Interviewer: The target is a low molecular weight phosphatase family protein from Gammaproteobacteria.

Target sequence: MKKVLFLCTGNYYRSRMAEEYFNHLCQEANLDYHADSRGISQSLEGNGNVGNIAHEVVEILKAIAVTCHSQNRKPISVSPQDFVEYDHIIALDRTEHLPMLNENFAAFADRVHYLNVGDVHVEPVYVAVVKLVKQIDSLFHNLNAGDKAF

Starting minibinder: MKLSRRERRRLEREERRKKRKEGFPKIDKFIEESRKEYREELPDMSPEEIEEQFKDYPELKEYFLSMD

Computed backbone of the complex, before any changes:
Amino acid sequence: MKKVLFLCTGNYYRSRMAEEYFNHLCQEANLDYHADSRGISQSLEGNGNVGNIAHEVVEILKAIAVTCHSQNRKPISVSPQDFVEYDHIIALDRTEHLPMLNENFAAFADRVHYLNVGDVHVEPVYVAVVKLVKQIDSLFHNLNAGDKAF
Amino acid sequence: MKLSRRERRRLEREERRKKRKEGFPKIDKFIEESRKEYREELPDMSPEEIEEQFKDYPELKEYFLSMD
């Protein structure tokens, strides 16, 4: 089984949706991959986020018939160990996440693939969510076709 | 240059989004505000723009066009 890690800043919104949607696609197609997600920020407590996961993420996943399996877990910060355990590491917004990774995880930054899905201050949720599912579909298609698309 | 009503409304929404970073609010609150903003944006979009935005994702189109 190969492992995929999705990163956003806080592991509360974007990377949680990516994790659940990718795993859904894998289950539907019997692809032997598993995705997890983490936050690049090392300070997830006290950041103003309440509960385990953005409620809008759960509602959107429900609308597209994807079961949310992670809704009972808190956001988790990425650790150096994660960069060596996962076969593919994908950060959701190059503009935001490349500088963060270079600051705190520079040794691993060259291993990371970058998408362009912006947080709520960059673009509206309906734009970001459509971009996210489209880019995850493309990633999934490439991995399912033989692991060549990075 | 003169701005159309549509362009002025678009720029106003963009300015509100940028101010969220300055305002120090919770992500859930920002997501709810973004939800209200697409209510403002969708009436300004043509049917062709709506179709292009949600191309291949009709369940997302239905979700975001549906308001409770």

Designer: All structures and outcomes here are computational predictions, and none has been confirmed by experiment.

Interviewer: What does the binder edit K26G do?

Designer: Predicted binding is stronger, so this variant becomes the incumbent. Lys26, in the loop before helix 2, rests against the target's Gly48, whereas glycine only grazes Asn47, Gly48 and Asn49. The binder's Ile27 trades its packing against Asn49 for the target's Tyr13 and Val120. A more flexible loop may let helix 2 settle better.

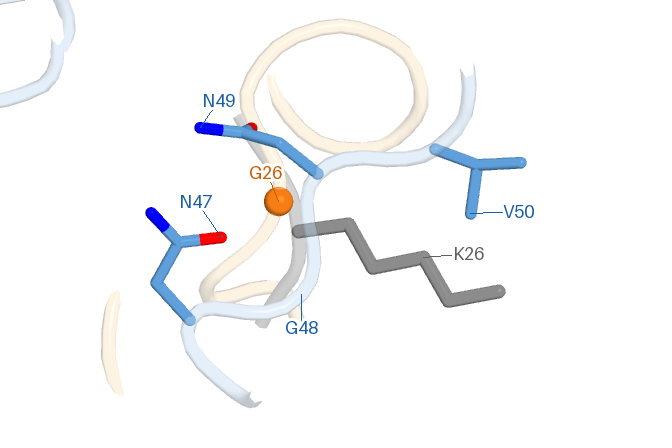
K26G beside target Asn47, Gly48, Asn49 and Val50, with the old side chain gray, the new orange and target residues blue. Throughout, dashed lines are the polar contacts of just the one model drawn; some don't hold up in repeat predictions, and the text doesn't count them.

Interviewer: And L60G, in helix 4?

Designer: Computed binding goes down sharply. Leu60 nestles among the target's Ile64, Val129 and Val130. Glycine holds no lasting contact, and the binder adopts another pose. The edit probably both empties a hydrophobic anchor site and loosens the helix.

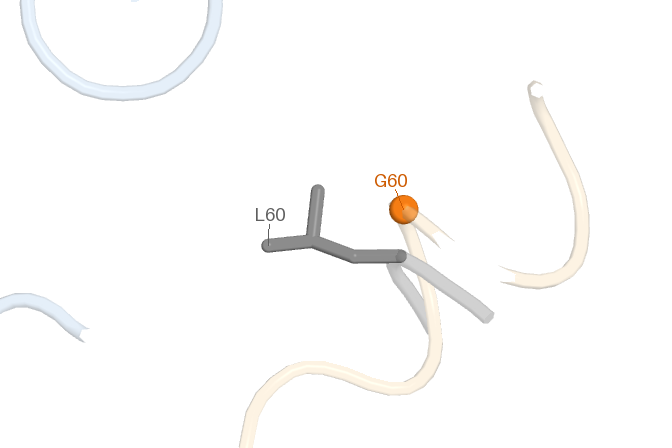
L60G, with the old binder laid onto the new pose and no target residue near enough to draw.

Interviewer: What about R35K, in helix 2?

Designer: Predicted affinity is about the same, and the incumbent stays. Arginine and lysine both form a salt bridge with the target's Glu56, so either positive side chain seems to serve.

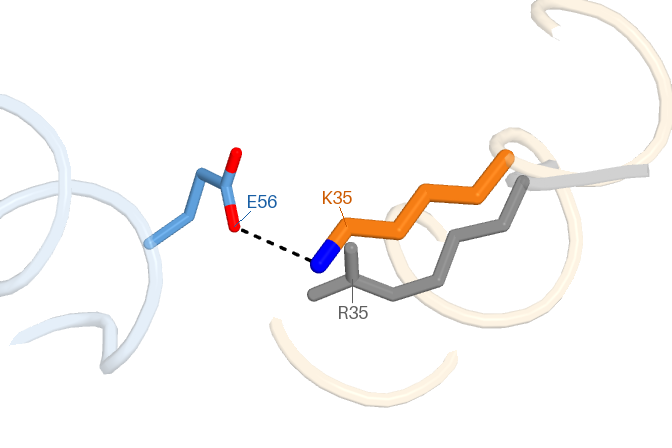
R35K with target Glu56.

Interviewer: How does M67N fare?

Designer: It is predicted to weaken binding. Met67, in the binder's tail, only brushes the target's Glu56, and asparagine has no consistent partner. The binder's Phe30, Ile31 and Tyr38 each lose a contact, but the effect looks indirect, and the local contacts don't explain it.

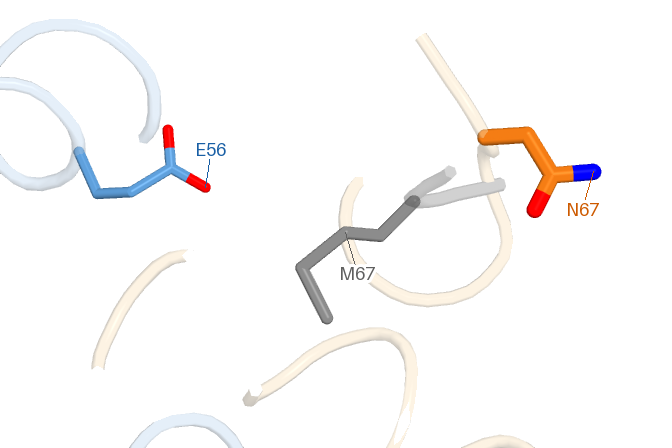
M67N with target Glu56.

Interviewer: Suppose K19E and Y57L come together?

Designer: Predicted affinity falls steeply. Lys19, in helix 1, has no regular target contact. Tyr57, in the loop before helix 4, lies against the target's Val133 and Lys134 and hydrogen-bonds to Asp137. Leucine cannot make that bond, but the variant has no reliable pose, and the charge reversal could also matter.

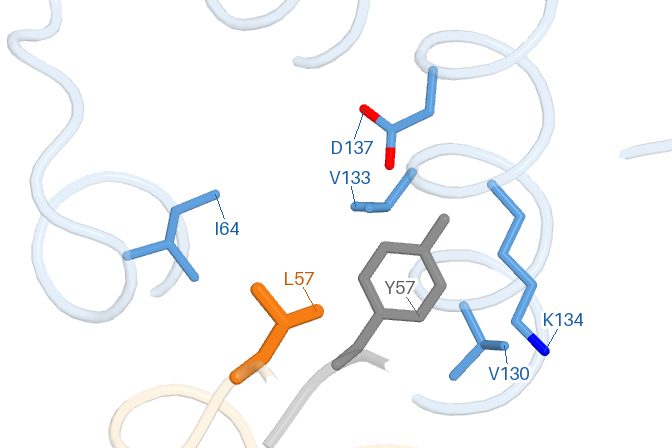
Y57L with target Ile64, Val130, Val133, Lys134 and Asp137.

Interviewer: What happens with Y57V and L60Y?

Designer: The pair is predicted to destabilize the complex, and the pose shifts. Val57 meets the target's Val130 and Lys131, with no bond to Asp137. The binder's Tyr60 leaves Ile64 and Val129 for the target's Tyr126, Val127 and Val130, bonding to the Tyr126 backbone. These contacts apparently don't replace the old ones, though neither edit can be singled out.

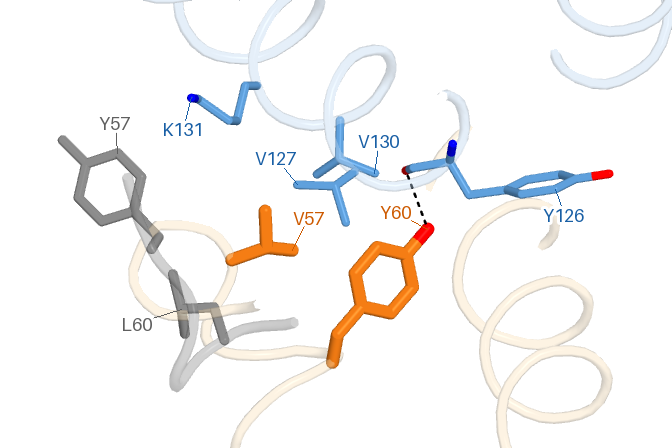
L60Y and Y57V with target Tyr126, Val127, Val130 and Lys131, the old binder laid onto the new pose.

Interviewer: And Q53M, in helix 3?

Designer: Computed binding hardly moves. Gln53 touches the target's Tyr126 and Val127 and hydrogen-bonds to the Tyr126 backbone. Methionine keeps only the packing against Tyr126, which suggests the bond is dispensable. The incumbent keeps glutamine.

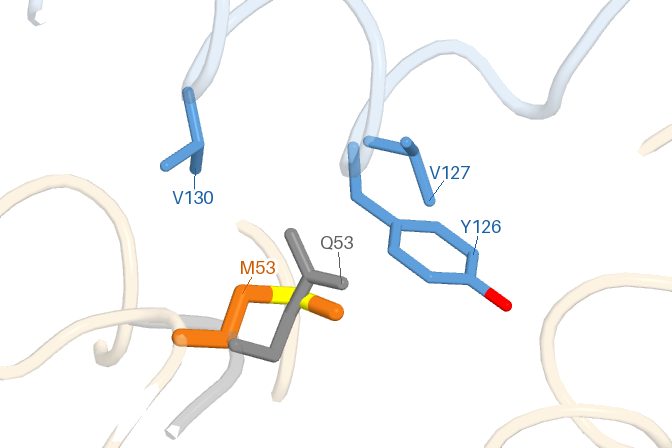
Q53M with target Tyr126, Val127 and Val130.

Interviewer: What does Y38W do to helix 2?

Designer: It leaves predicted binding essentially unchanged and is not carried forward. Tyr38 covers the target's Pro124, Val125 and Tyr126 and bonds to the Val125 backbone. Tryptophan gives up that bond and Pro124 but still covers the other two, so an aromatic face may be enough.

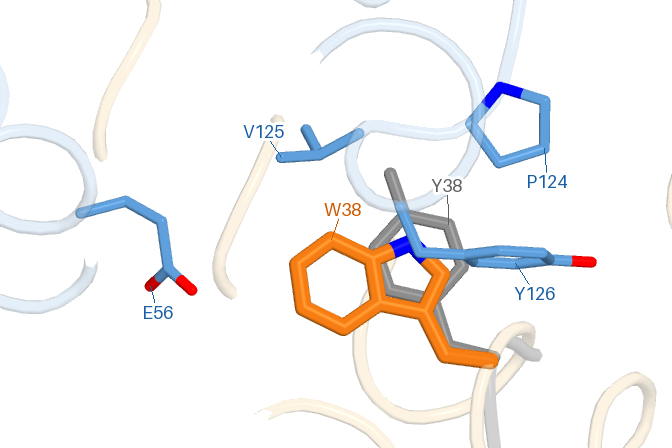
Y38W with target Glu56, Pro124, Val125 and Tyr126.

Interviewer: How about F30Q combined with R35K?

Designer: Predicted affinity rises, making this the incumbent. In helix 2, Phe30 contacts the target's Val120 and His121, while glutamine touches only Val120. Lys35 keeps the salt bridge to the target's Glu56 and also leans against it. Since R35K alone is neutral, the gain presumably comes from F30Q or the pairing. A polar residue may suit this edge of the interface, though the contacts offer no clear reason.

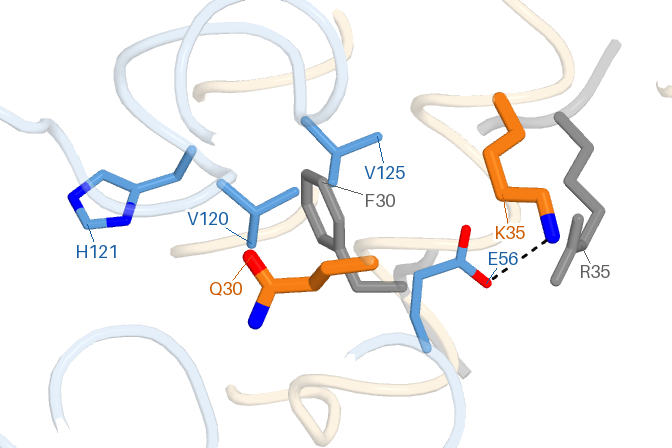
F30Q and R35K with target Glu56, Val120, His121 and Val125.

Interviewer: What comes of I27F with F54L?

Designer: Computed binding goes down a long way, and no dependable pose emerges. Ile27, in helix 2, fits against the target's Tyr12, Tyr13 and Asn49, with a backbone bond to Asn49. Phe54, in helix 3, sits on the target's Val130. A ring might crowd the first site, or leucine might underfill the second.

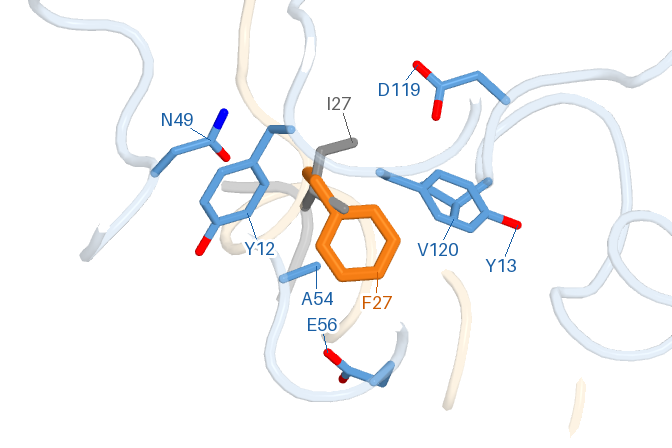
I27F with target Tyr12, Tyr13, Asn49, Ala54, Glu56, Asp119 and Val120.

Interviewer: And I31L together with E59K?

Designer: They are predicted to stabilize the complex, and both enter the incumbent. In helix 2, Leu31 retains isoleucine's contacts with the target's Tyr13, Glu56 and Val125 and adds Val120. In helix 4, Lys59 touches the target's Ile64, as glutamate does. The binder's Glu41 and Leu42 also gain contact with the target's Tyr126. Leucine may fit better, and lysine may suit the acidic target helix nearby, but their shares can't be separated.

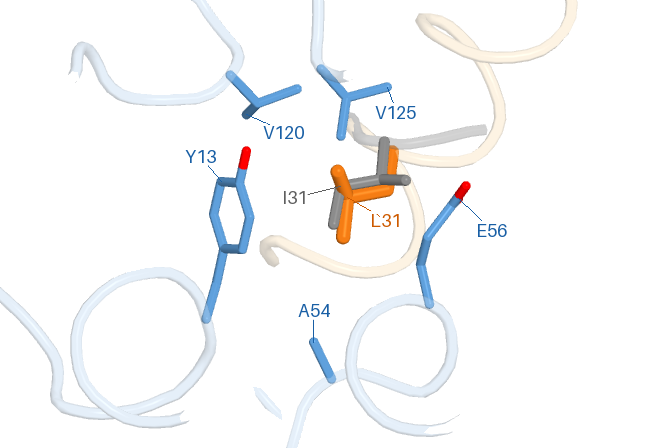
I31L with target Tyr13, Ala54, Glu56, Val120 and Val125.

Interviewer: What is the effect of Y57H and F64V?

Designer: Predicted binding is weaker. His57 keeps the target's Val133 and the bond to Asp137 but loses Lys134. In helix 4, Phe64 spans the target's Ile60, Val125, Tyr126 and Val129, while valine reaches only Tyr126. Lost hydrophobic coverage is a plausible cause, although either edit could contribute.

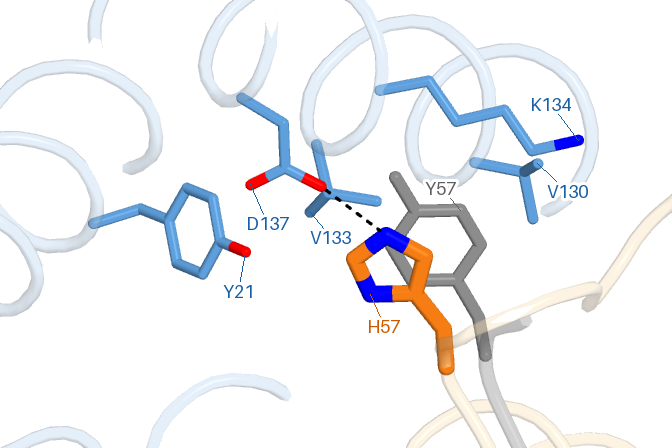
Y57H with target Tyr21, Val130, Val133, Lys134 and Asp137.

Interviewer: What about Y63F, in helix 4?

Designer: Computed binding goes down. Both rings lie against the target's Glu59, Ile60 and Ala63, but only tyrosine can hydrogen-bond to Glu56. Some helix 2 contacts rearrange as well, yet the hydroxyl is the only chemical difference, so that bond probably matters.

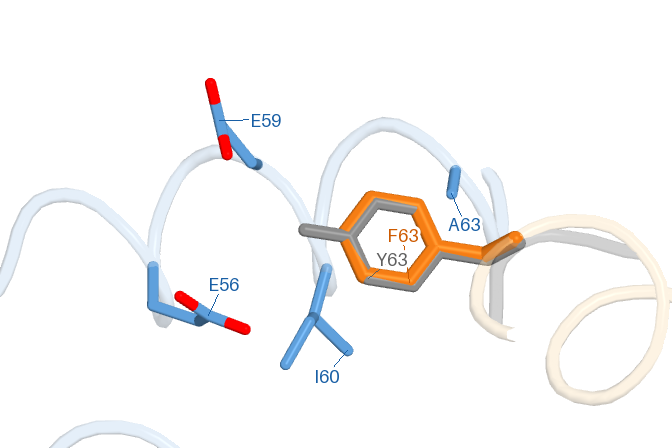
Y63F with target Glu56, Glu59, Ile60 and Ala63.

Interviewer: How does F54M turn out?

Designer: This edit alone is predicted to weaken binding greatly. Phe54 lies across the target's Tyr126 and Val130, and with methionine the binder has no trustworthy placement. Being hydrophobic seems insufficient here. The rigid ring may both fit the target and brace the binder's own helices.

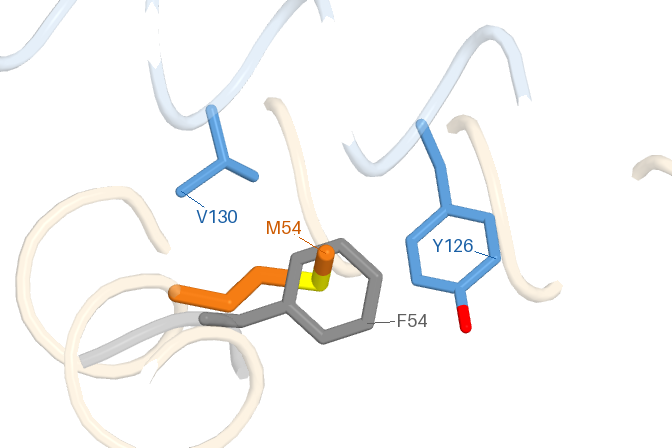
F54M with target Tyr126 and Val130.

Interviewer: And S34E plus Q53V?

Designer: Predicted affinity holds roughly level, so the incumbent stands. In helix 2, Glu34 is modelled as keeping serine's hydrogen bond to the backbone of the target's Val125, and it adds packing there. Val53 touches the target's Tyr126, as glutamine does. Both positions look tolerant, unless opposite effects cancel.

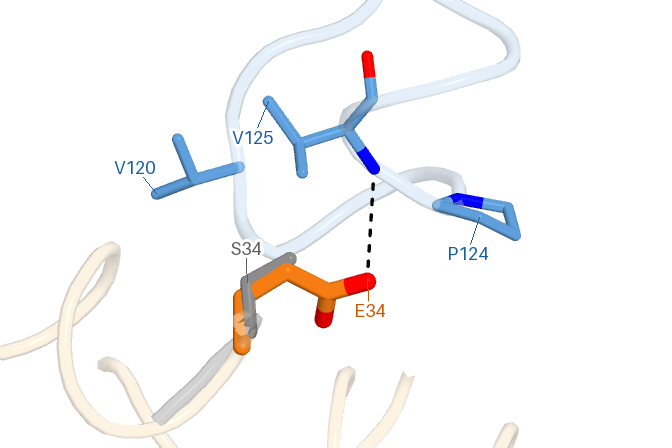
S34E with target Val120, Pro124 and Val125.

Interviewer: What if L60Y accompanies Y63F?

Designer: Predicted binding is far weaker, with no credible pose. The edits remove the leucine seated among the target's Ile64, Val129, Val130 and Val133, along with the hydroxyl that bonds to Glu56. Y63F alone costs less, which suggests that tyrosine at binder position 60 adds harm, perhaps through its bulk.

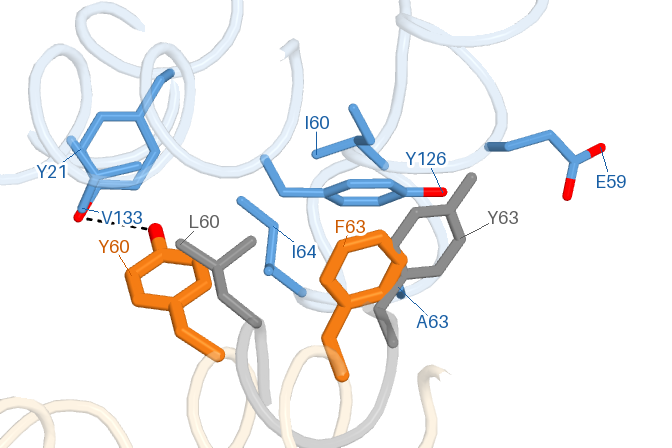
L60Y and Y63F with target Tyr21, Glu59, Ile60, Ala63, Ile64, Tyr126 and Val133.

Interviewer: What does E37D change?

Designer: Computed binding stays about where it is, and the edit is left out. Neither acid at this helix 2 position engages the target consistently, and the contacts gained and lost elsewhere have no evident net effect.

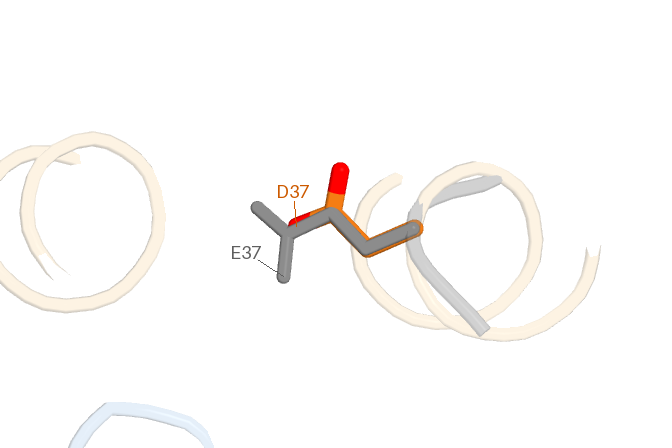
E37D, with no target residue near enough to draw.

Interviewer: How do G26K and L31F fare together?

Designer: Predicted affinity falls. Lys26 returns to the target's Gly48. Phe31 keeps all of leucine's partners and adds the target's Ala54, but the binder's Asp28 and Ser34 lose their bonds to the His55 and Val125 backbones. The ring may nudge helix 2 aside, though undoing the favorable K26G could explain the drop by itself.

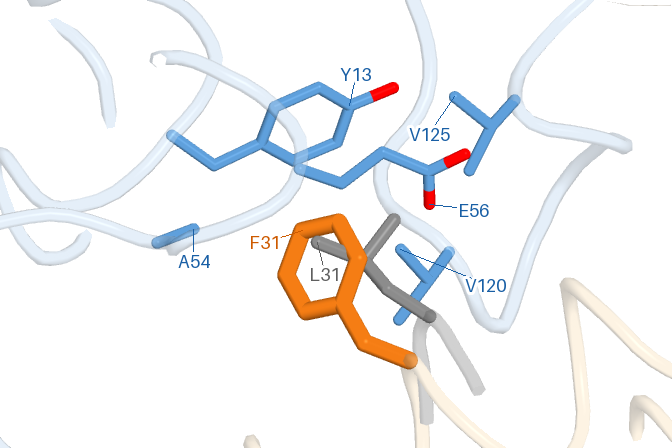
L31F with target Tyr13, Ala54, Glu56, Val120 and Val125.

Interviewer: And F54R with F64M?

Designer: They are predicted to destabilize the complex severely, leaving its arrangement uncertain. Both rings that flank the target's Tyr126 are gone, Phe54 from beside Val130 and Phe64 from beside Ile60, Val125 and Val129. Arginine probably suits this greasy surface poorly, but the edits aren't tested separately.

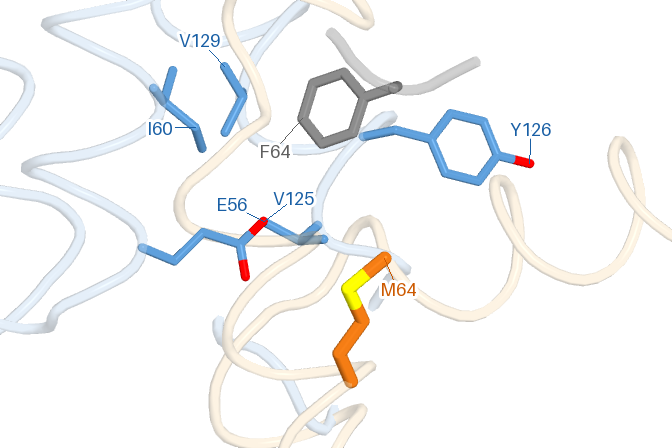
F64M with target Glu56, Ile60, Val125, Tyr126 and Val129, the variant laid onto the earlier design's pose.

Interviewer: Which design is best overall?

Designer: The incumbent carrying K26G, F30Q, I31L, R35K and E59K. Its predicted binding is much stronger than the starting design's, and its interface is modelled with confidence.

Final sequence: MKLSRRERRRLEREERRKKRKEGFPGIDKQLEESKKEYREELPDMSPEEIEEQFKDYPKLKEYFLSMD

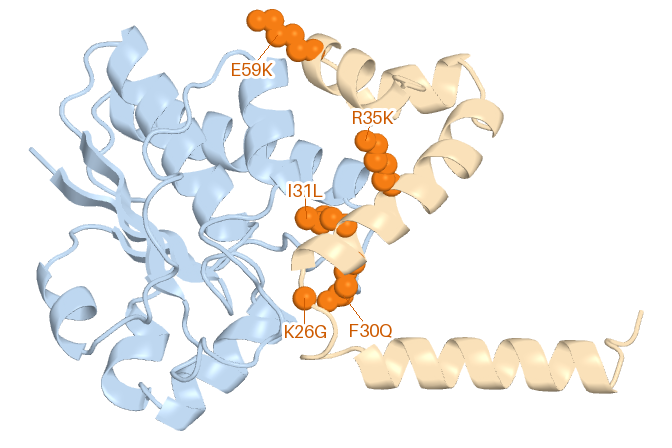
The whole final complex, with the target pale blue, the binder pale orange and side chains that differ from the start as orange spheres.

Interviewer: What does this target want from a binder?

Designer: The predictions favor hydrophobic coverage of the two target helices bearing Ile60 and Ile64, and Val125, Tyr126, Val129, Val130 and Val133. The clearest needs are the binder's aromatic Phe54 and aliphatic Leu60, with Phe64 supported only by paired edits. They also favor rings that can hydrogen-bond at the margins: Tyr63 to the target's Glu56 and, less certainly, Tyr57 to Asp137.

Around binder helix 2, the favored pattern is glycine at 26, aliphatic residues at 27 and 31 against the target's Tyr13, and an aromatic at 38 over Tyr126. Gln30, Lys35 and Lys59 belong to favorable pairs, without individual proof. Binder positions 37 and 53, and probably 34, allow some freedom.

The predictions argue against replacing Phe54, putting glycine or tyrosine at 60, removing the Tyr63 hydroxyl or swapping Met67 for asparagine. Larger rings at 27 and 31 also call for caution, since they appear only in paired variants with weaker predicted binding.